Editing a nanobody against a bacterial Hsp20 protein

The target was a bacterial protein of the Hsp20/alpha crystallin family, the small heat shock proteins. The binder was a nanobody of 125 residues.

Target sequence: MARREIEELYWVAGDLATLAGELAIRRPRLASSREWEPRVDLIEEAHRFLLKAELAGVRSEDLSLQYNPENHAVVLRGTRLDGFEDLDPTGVHQLEISAGEFSRSIRLPDASIDPSGIRAQFRNGMLFVMVPKMSRVKVTRTLALNPF

Starting nanobody sequence: QVQLVESGGGVVQPGRSLRLSCAASGSTSSLGIMGWYRQAPGKQRELVASIYSGSGKTNYADSVKGRFTISRDNSKNTMYLQMNSLKPEDTAVYYCYAVNKNFGININGPNDIYWGQGTQVTVSS

The site on the target included one strand segment running from L63 to N68, another from R119 to R123, and a short helical turn at P115 and S116. Loop residues such as P69, S112, D114, I118 and M134 lay around them. Numbering was sequential along each chain and followed no antibody scheme.

All structures were computed, and every statement about binding came from a prediction of interface quality, with nothing measured. Each trial edited the parent sequence, meaning the best design up to that point, and was compared with it.

In the starting model, the nanobody's CDR3 loop paired its backbone with both target strands: F103 with Y67 and I105 with L65 on one side, and N108 with A120 on the other. The side chains of F103, I105 and I107 rested on largely hydrophobic target residues. Nanobody framework residues Y37, L47 and W115 covered the target's D114, S116 and M134, while I33 in CDR1 and Y52 in CDR2 lay against the target's P69.

Trial 1 changed F to I at position 103, in CDR3, and the modelled interface deteriorated sharply. In the parent sequence, F103 had made a backbone hydrogen bond with the target's Y67 and packed against Y67, P115 and I118. With isoleucine, the complex could not be placed with confidence, so there were no new contacts to read. Isoleucine is hydrophobic too, which suggested that the reach or flat shape of the ring mattered here.

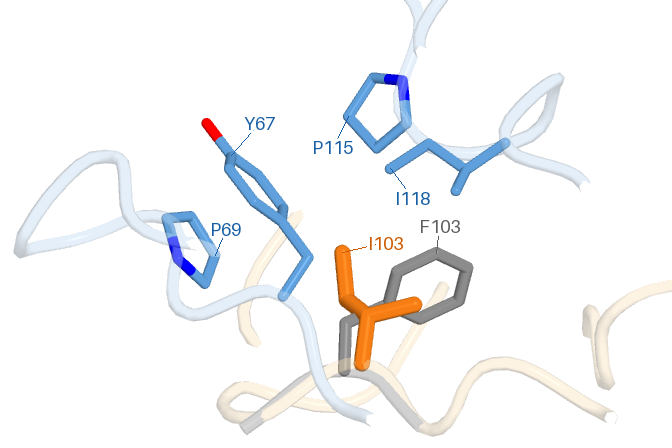
F to I at position 103 beside target Y67, P69, P115 and I118, with the old side chain in gray, the new one in orange and target residues in blue. Here and below, any dashes link polar atoms that lie close in one sampled model; a bond that most other predictions lack is treated as absent in the text.

Trial 2, G to S at position 54 in CDR2, left the modelled interface about the same. The glycine backbone had been hydrogen-bonded to the target's E70, whereas the serine packed against that residue. One modest contact seemed to have been traded for another, and the edit was not kept.

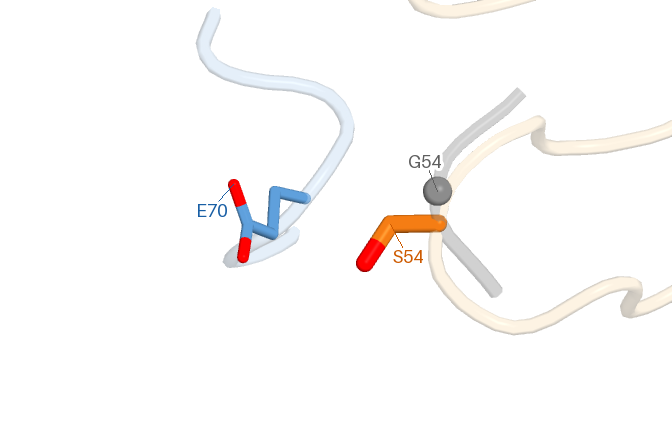
G to S at position 54, next to target E70.

Trial 3 changed N to D at position 108, in CDR3. The modelled interface improved. Both residues made a backbone hydrogen bond with the target's A120, but aspartate lacked the bond that asparagine had made to the backbone of F122, so the contacts alone did not explain the gain. A negative charge might have suited the neighbourhood of the target's R123, although this model showed no steady salt bridge. D108 became part of the parent sequence.

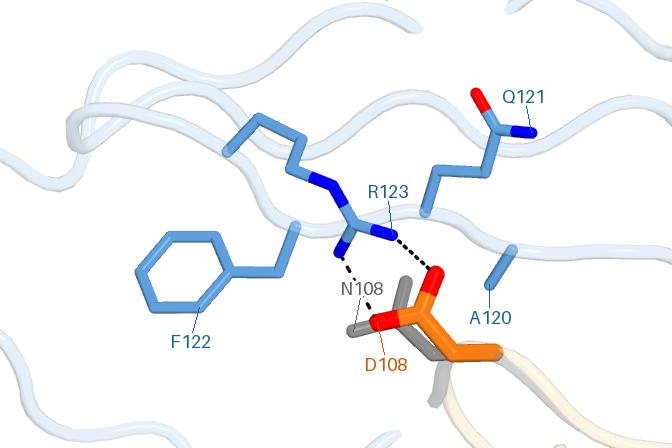
N to D at position 108, alongside target A120, Q121, F122 and R123.

Trial 4 combined N to D at position 59, in CDR2, with F to R at position 103, and the modelled interface deteriorated severely. N59 had hydrogen-bonded to the target's S112 and packed against S112 and M134, while F103 had occupied the patch formed by Y67, P115 and I118. The variant had no reliable predicted placement. Putting charged arginine on that nonpolar patch was a plausible cause, especially after trial 1, but the effects of the two edits could not be separated.

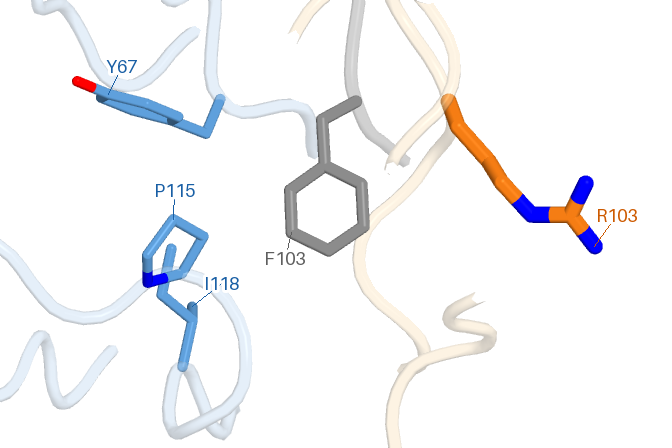
F to R at position 103, with target Y67, P115 and I118.

With F to T at position 103 in trial 5, the modelled interface again deteriorated by a wide margin. The ring's packing on the target's Y67, P115 and I118 gave way to a model too uncertain to interpret. Threonine is small, partly polar and, like isoleucine, branched close to the backbone. It probably could not cover the surface that phenylalanine had covered.

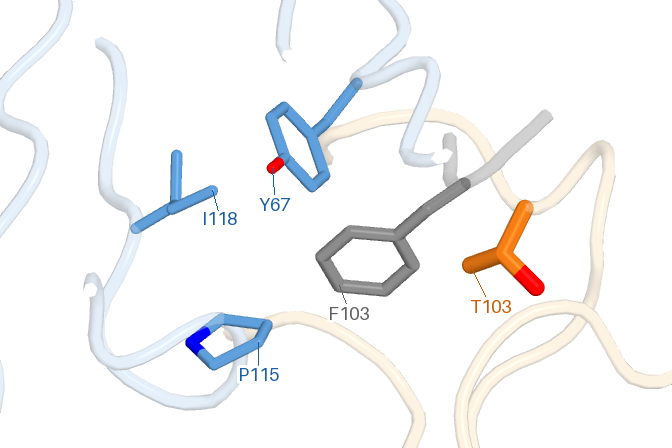
F to T at position 103, with target Y67, P115 and I118.

Trial 6 changed N to D at position 100, in CDR3, and the modelled interface held steady. Asparagine had only grazed the target's P69, and aspartate did the same. The added charge apparently had little to gain or disturb at this edge of the site. The parent sequence stayed as it was.

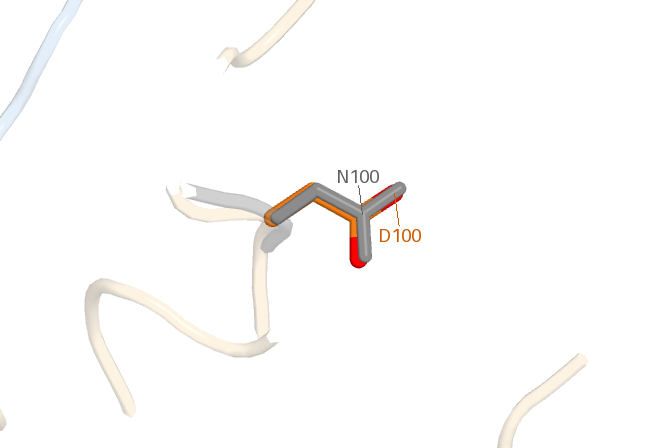
N to D at position 100, with no target residue close enough to be drawn.

Trial 7 paired G to D at position 32, in CDR1, with N to D at position 100. The modelled interface deteriorated greatly. Both original residues had been in only marginal contact with the target's P69, yet the variant could not be positioned with confidence. Because the edit at 100 had been harmless alone, suspicion fell on position 32 or on the combination. Aspartate might have crowded a spot where glycine fitted, or the two acids might have been repelled by the target's nearby E70.

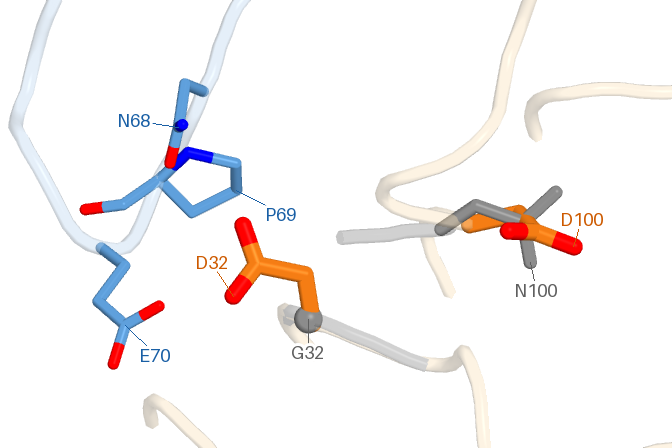
G to D at position 32 and N to D at position 100, laid onto the earlier design's pose near target N68, P69 and E70.

Trial 8 brought together N to S at position 59 and V to I at position 99, in CDR3, and the modelled interface improved. Serine kept the hydrogen bond to the target's S112 and the packing on M134, though it no longer packed on S112. Valine had scarcely reached the target's P115, whereas the larger isoleucine packed against both P115 and Y67. Elsewhere, the nanobody's Y52 lost a hydrogen bond to Y67, and its F103 stopped packing on P115. Better filling of the hydrophobic patch was a reasonable explanation, but neither edit was tested alone. Both entered the parent sequence.

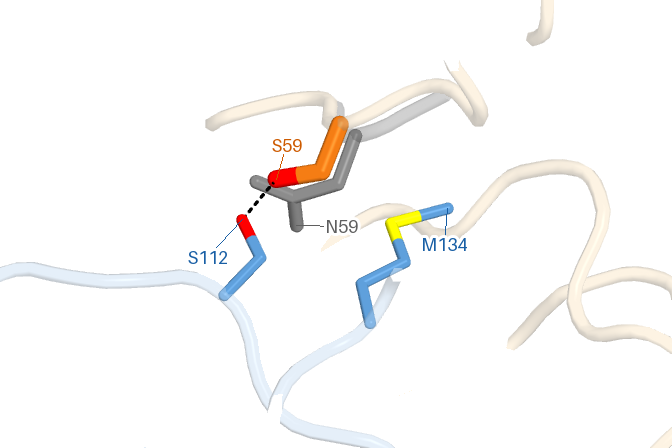
N to S at position 59, with target S112 and M134.

In trial 9, N to L at position 100 made no appreciable difference to the modelled interface. Leucine, like asparagine, only brushed the target's P69. The nanobody's F103 regained its packing on the target's P115, and its N111 gained a hydrogen bond to that residue's backbone, but no overall benefit followed. Position 100 had now accepted both an acidic and a hydrophobic side chain, as expected of a peripheral residue. The edit was left behind.

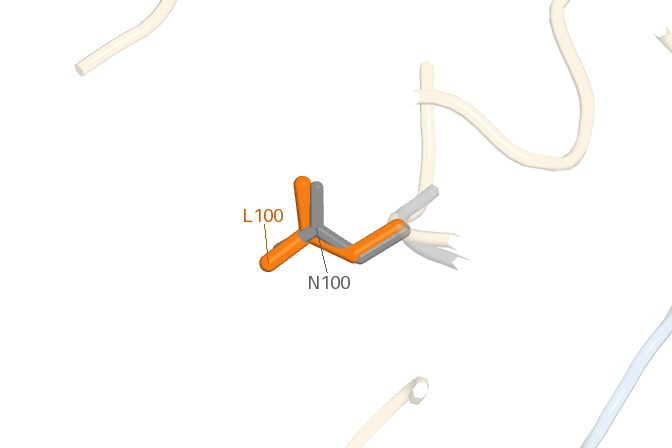
N to L at position 100, with no target residue near enough to appear.

Trial 10 applied G to S at position 54 to the updated parent sequence, and the modelled interface was essentially unchanged. By then the glycine had no steady contact with the target. Serine added packing on the target's E70, while a salt bridge between the nanobody's K57 and the target's D110 disappeared. As in trial 2, the contacts shifted without a net gain, and glycine stayed.

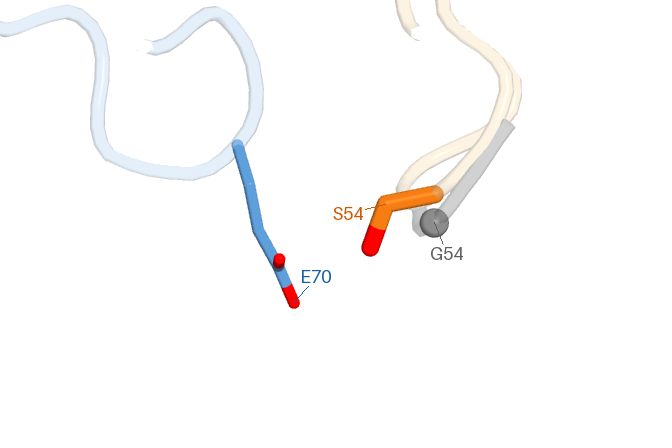
G to S at position 54 in the updated parent sequence, next to target E70.

Trial 11 changed N to M at position 111, in CDR3, and the modelled interface deteriorated steeply. Asparagine had hydrogen-bonded to the backbone of the target's I118. Methionine packed against the same residue, but its side chain could not supply that bond. The inference was that this stretch of target backbone needed a polar partner, and that hydrophobic contact was a poor substitute.

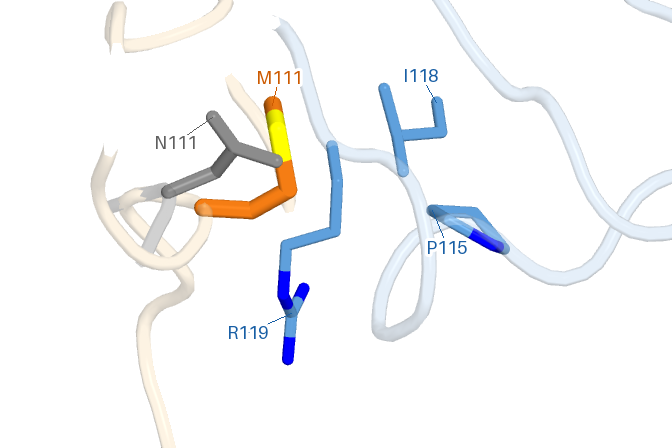
N to M at position 111, with target P115, I118 and R119.

Trial 12 returned to F to I at position 103, and once more the modelled interface deteriorated heavily. In this parent sequence, F103 had paired with the backbone of the target's Y67 and packed on Y67 and I118. The isoleucine variant again gave no dependable arrangement of the two chains. Even with the nanobody's I99 now covering the target's P115, the ring still appeared necessary.

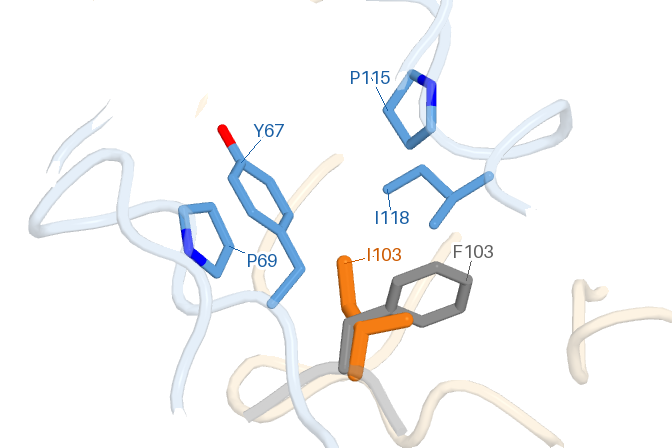
F to I at position 103 in the updated parent sequence, with target Y67, P69, P115 and I118.

After I to M at position 105 in trial 13, the modelled interface deteriorated, though less drastically. This CDR3 residue kept its backbone hydrogen bond with the target's L65 and its packing on L65, Q66, Y67 and I118. The nanobody's D62 even gained a contact with the target's R136. The contacts therefore did not account for the loss. Isoleucine is more rigid than methionine and favors strand geometry, so it might have supported the backbone pairing better. I105 remained.

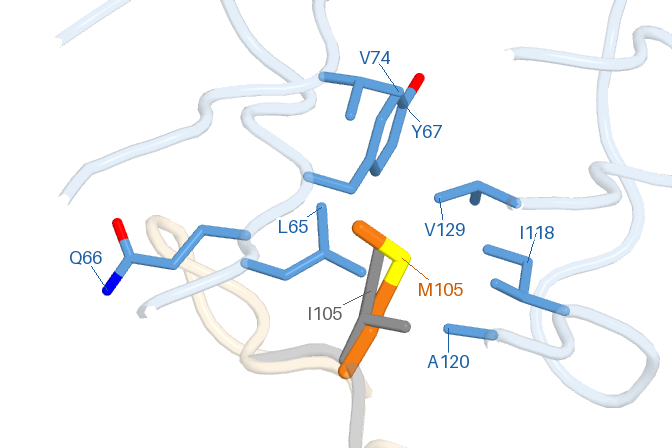
I to M at position 105, among target residues including L65, Q66, Y67 and I118.

Trial 14 made two CDR3 edits, N to D at position 102 and N to D at position 111. The modelled interface deteriorated markedly. Position 102 had only skimmed the target's Q66, Y67 and N68, and still skimmed the first two. Position 111 lost its hydrogen bond to the backbone of the target's I118 and retained only a faint contact with S116. New packing of the nanobody's I107 on the target's A120 did not compensate. Aspartate lacks asparagine's hydrogen-bond donor, so the loss at 111 fitted trial 11, although a contribution from 102 could not be excluded.

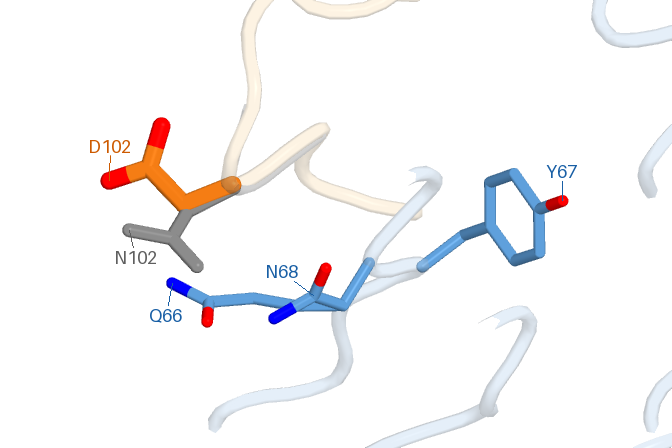
N to D at position 102, with target Q66, Y67 and N68.

Trial 15 changed G to K at position 104, in CDR3, and the modelled interface improved. Glycine and lysine alike made only slight contact with the target's L65 and Q66, so no new interaction explained the result. Position 104 lay between the two nanobody residues that paired with this target strand, and replacing flexible glycine might have steadied that segment. K104 was carried into the parent sequence.

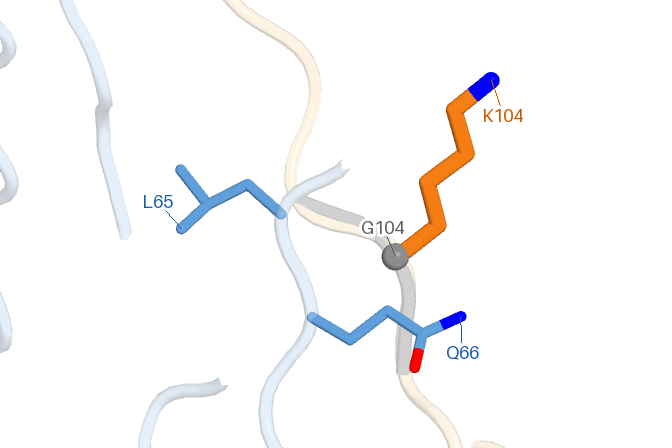
G to K at position 104, with target L65 and Q66.

Trial 16, Y to F at position 97 at the base of CDR3, neither helped nor hurt the modelled interface. Either ring lay just at the edge of the target's P115. The tyrosine hydroxyl seemed to contribute little in this setting, and the edit was not adopted.

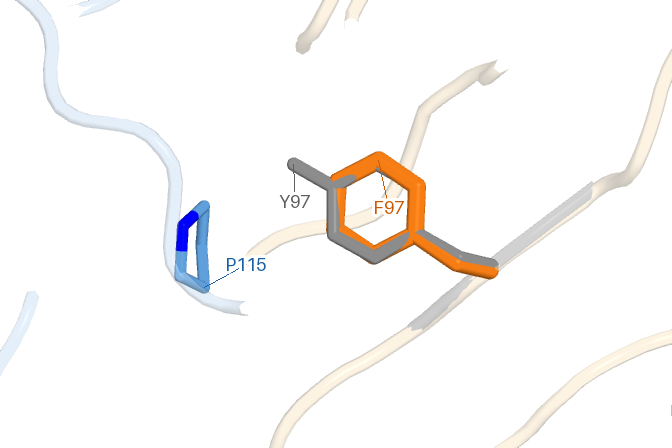
Y to F at position 97, near target P115.

In trial 17, D to F at position 108, the modelled interface deteriorated. In the current parent sequence, D108 had made both the backbone hydrogen bond with the target's A120 and a salt bridge with R123. Phenylalanine lost these and made only a glancing contact with the target's S60. Together with trial 3, this suggested that a small acidic residue suited the position better than either a neutral amide or a bulky ring. D108 was retained.

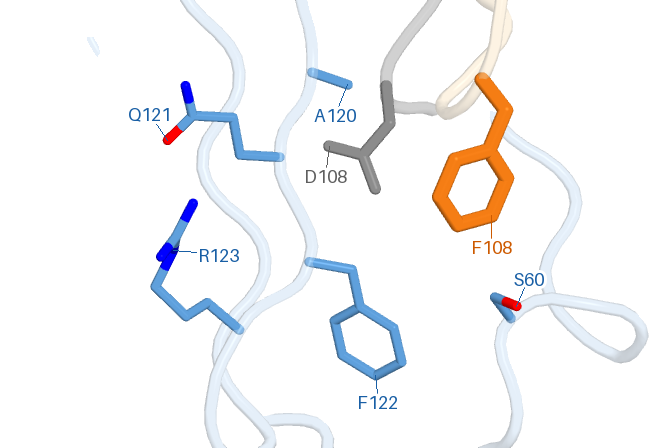
D to F at position 108, with target S60, A120, Q121, F122 and R123.

Trial 18 combined S to Q at position 59 with I to H at position 113, in CDR3, and the modelled interface stayed level. Glutamine preserved the hydrogen bond to the target's S112 and the packing on M134, and it also packed on S112. Histidine rested on the target's S116 as isoleucine had. The nanobody's Y97 gained packing on the target's P115 and S116 and a hydrogen bond to the S116 backbone. These additions brought no net advantage, and neither edit was kept.

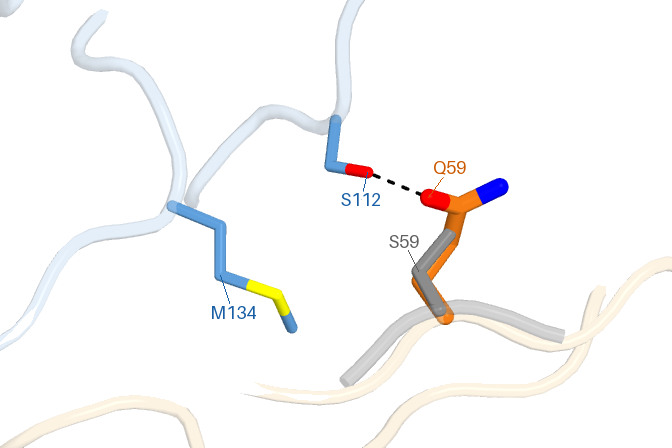
S to Q at position 59, with target S112 and M134.

The best design overall was the one from trial 15. It carried N to S at position 59, V to I at position 99, G to K at position 104 and N to D at position 108. Its modelled interface was greatly improved over the start and was predicted with confidence.

Final nanobody sequence: QVQLVESGGGVVQPGRSLRLSCAASGSTSSLGIMGWYRQAPGKQRELVASIYSGSGKTSYADSVKGRFTISRDNSKNTMYLQMNSLKPEDTAVYYCYAINKNFKINIDGPNDIYWGQGTQVTVSS

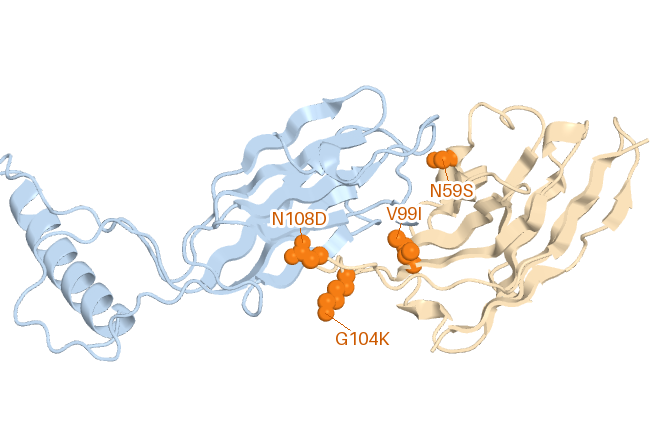
The whole final complex, with the target in pale blue, the nanobody in pale orange and the side chains that differ from the start as orange spheres.

For this target, the predictions favored a CDR3 that paired its backbone with both strands and filled the hydrophobic surface between them. They favored phenylalanine at nanobody position 103, against the target's Y67 and I118, and isoleucine over methionine at 105, beside L65. On the other strand they favored aspartate at 108, within reach of the target's R123, and asparagine at 111, bonded to the I118 backbone. Lysine was preferred to glycine at 104 for reasons that remained unclear. Serine at 59, bonded to the target's S112, and isoleucine at 99, on P115, were favored as a pair.

The nanobody's I33, Y37, L47, Y52, K57, I107 and W115 also supported the modelled interface but were never edited, so their preferences remained unknown. Positions 54, 97 and 100 tolerated the substitutions tried singly without benefiting from them. The predictions argued against removing the ring at 103, giving up the hydrogen-bond donor at 111, placing a bulky hydrophobic residue at 108, or introducing acids at 32 and 100 together.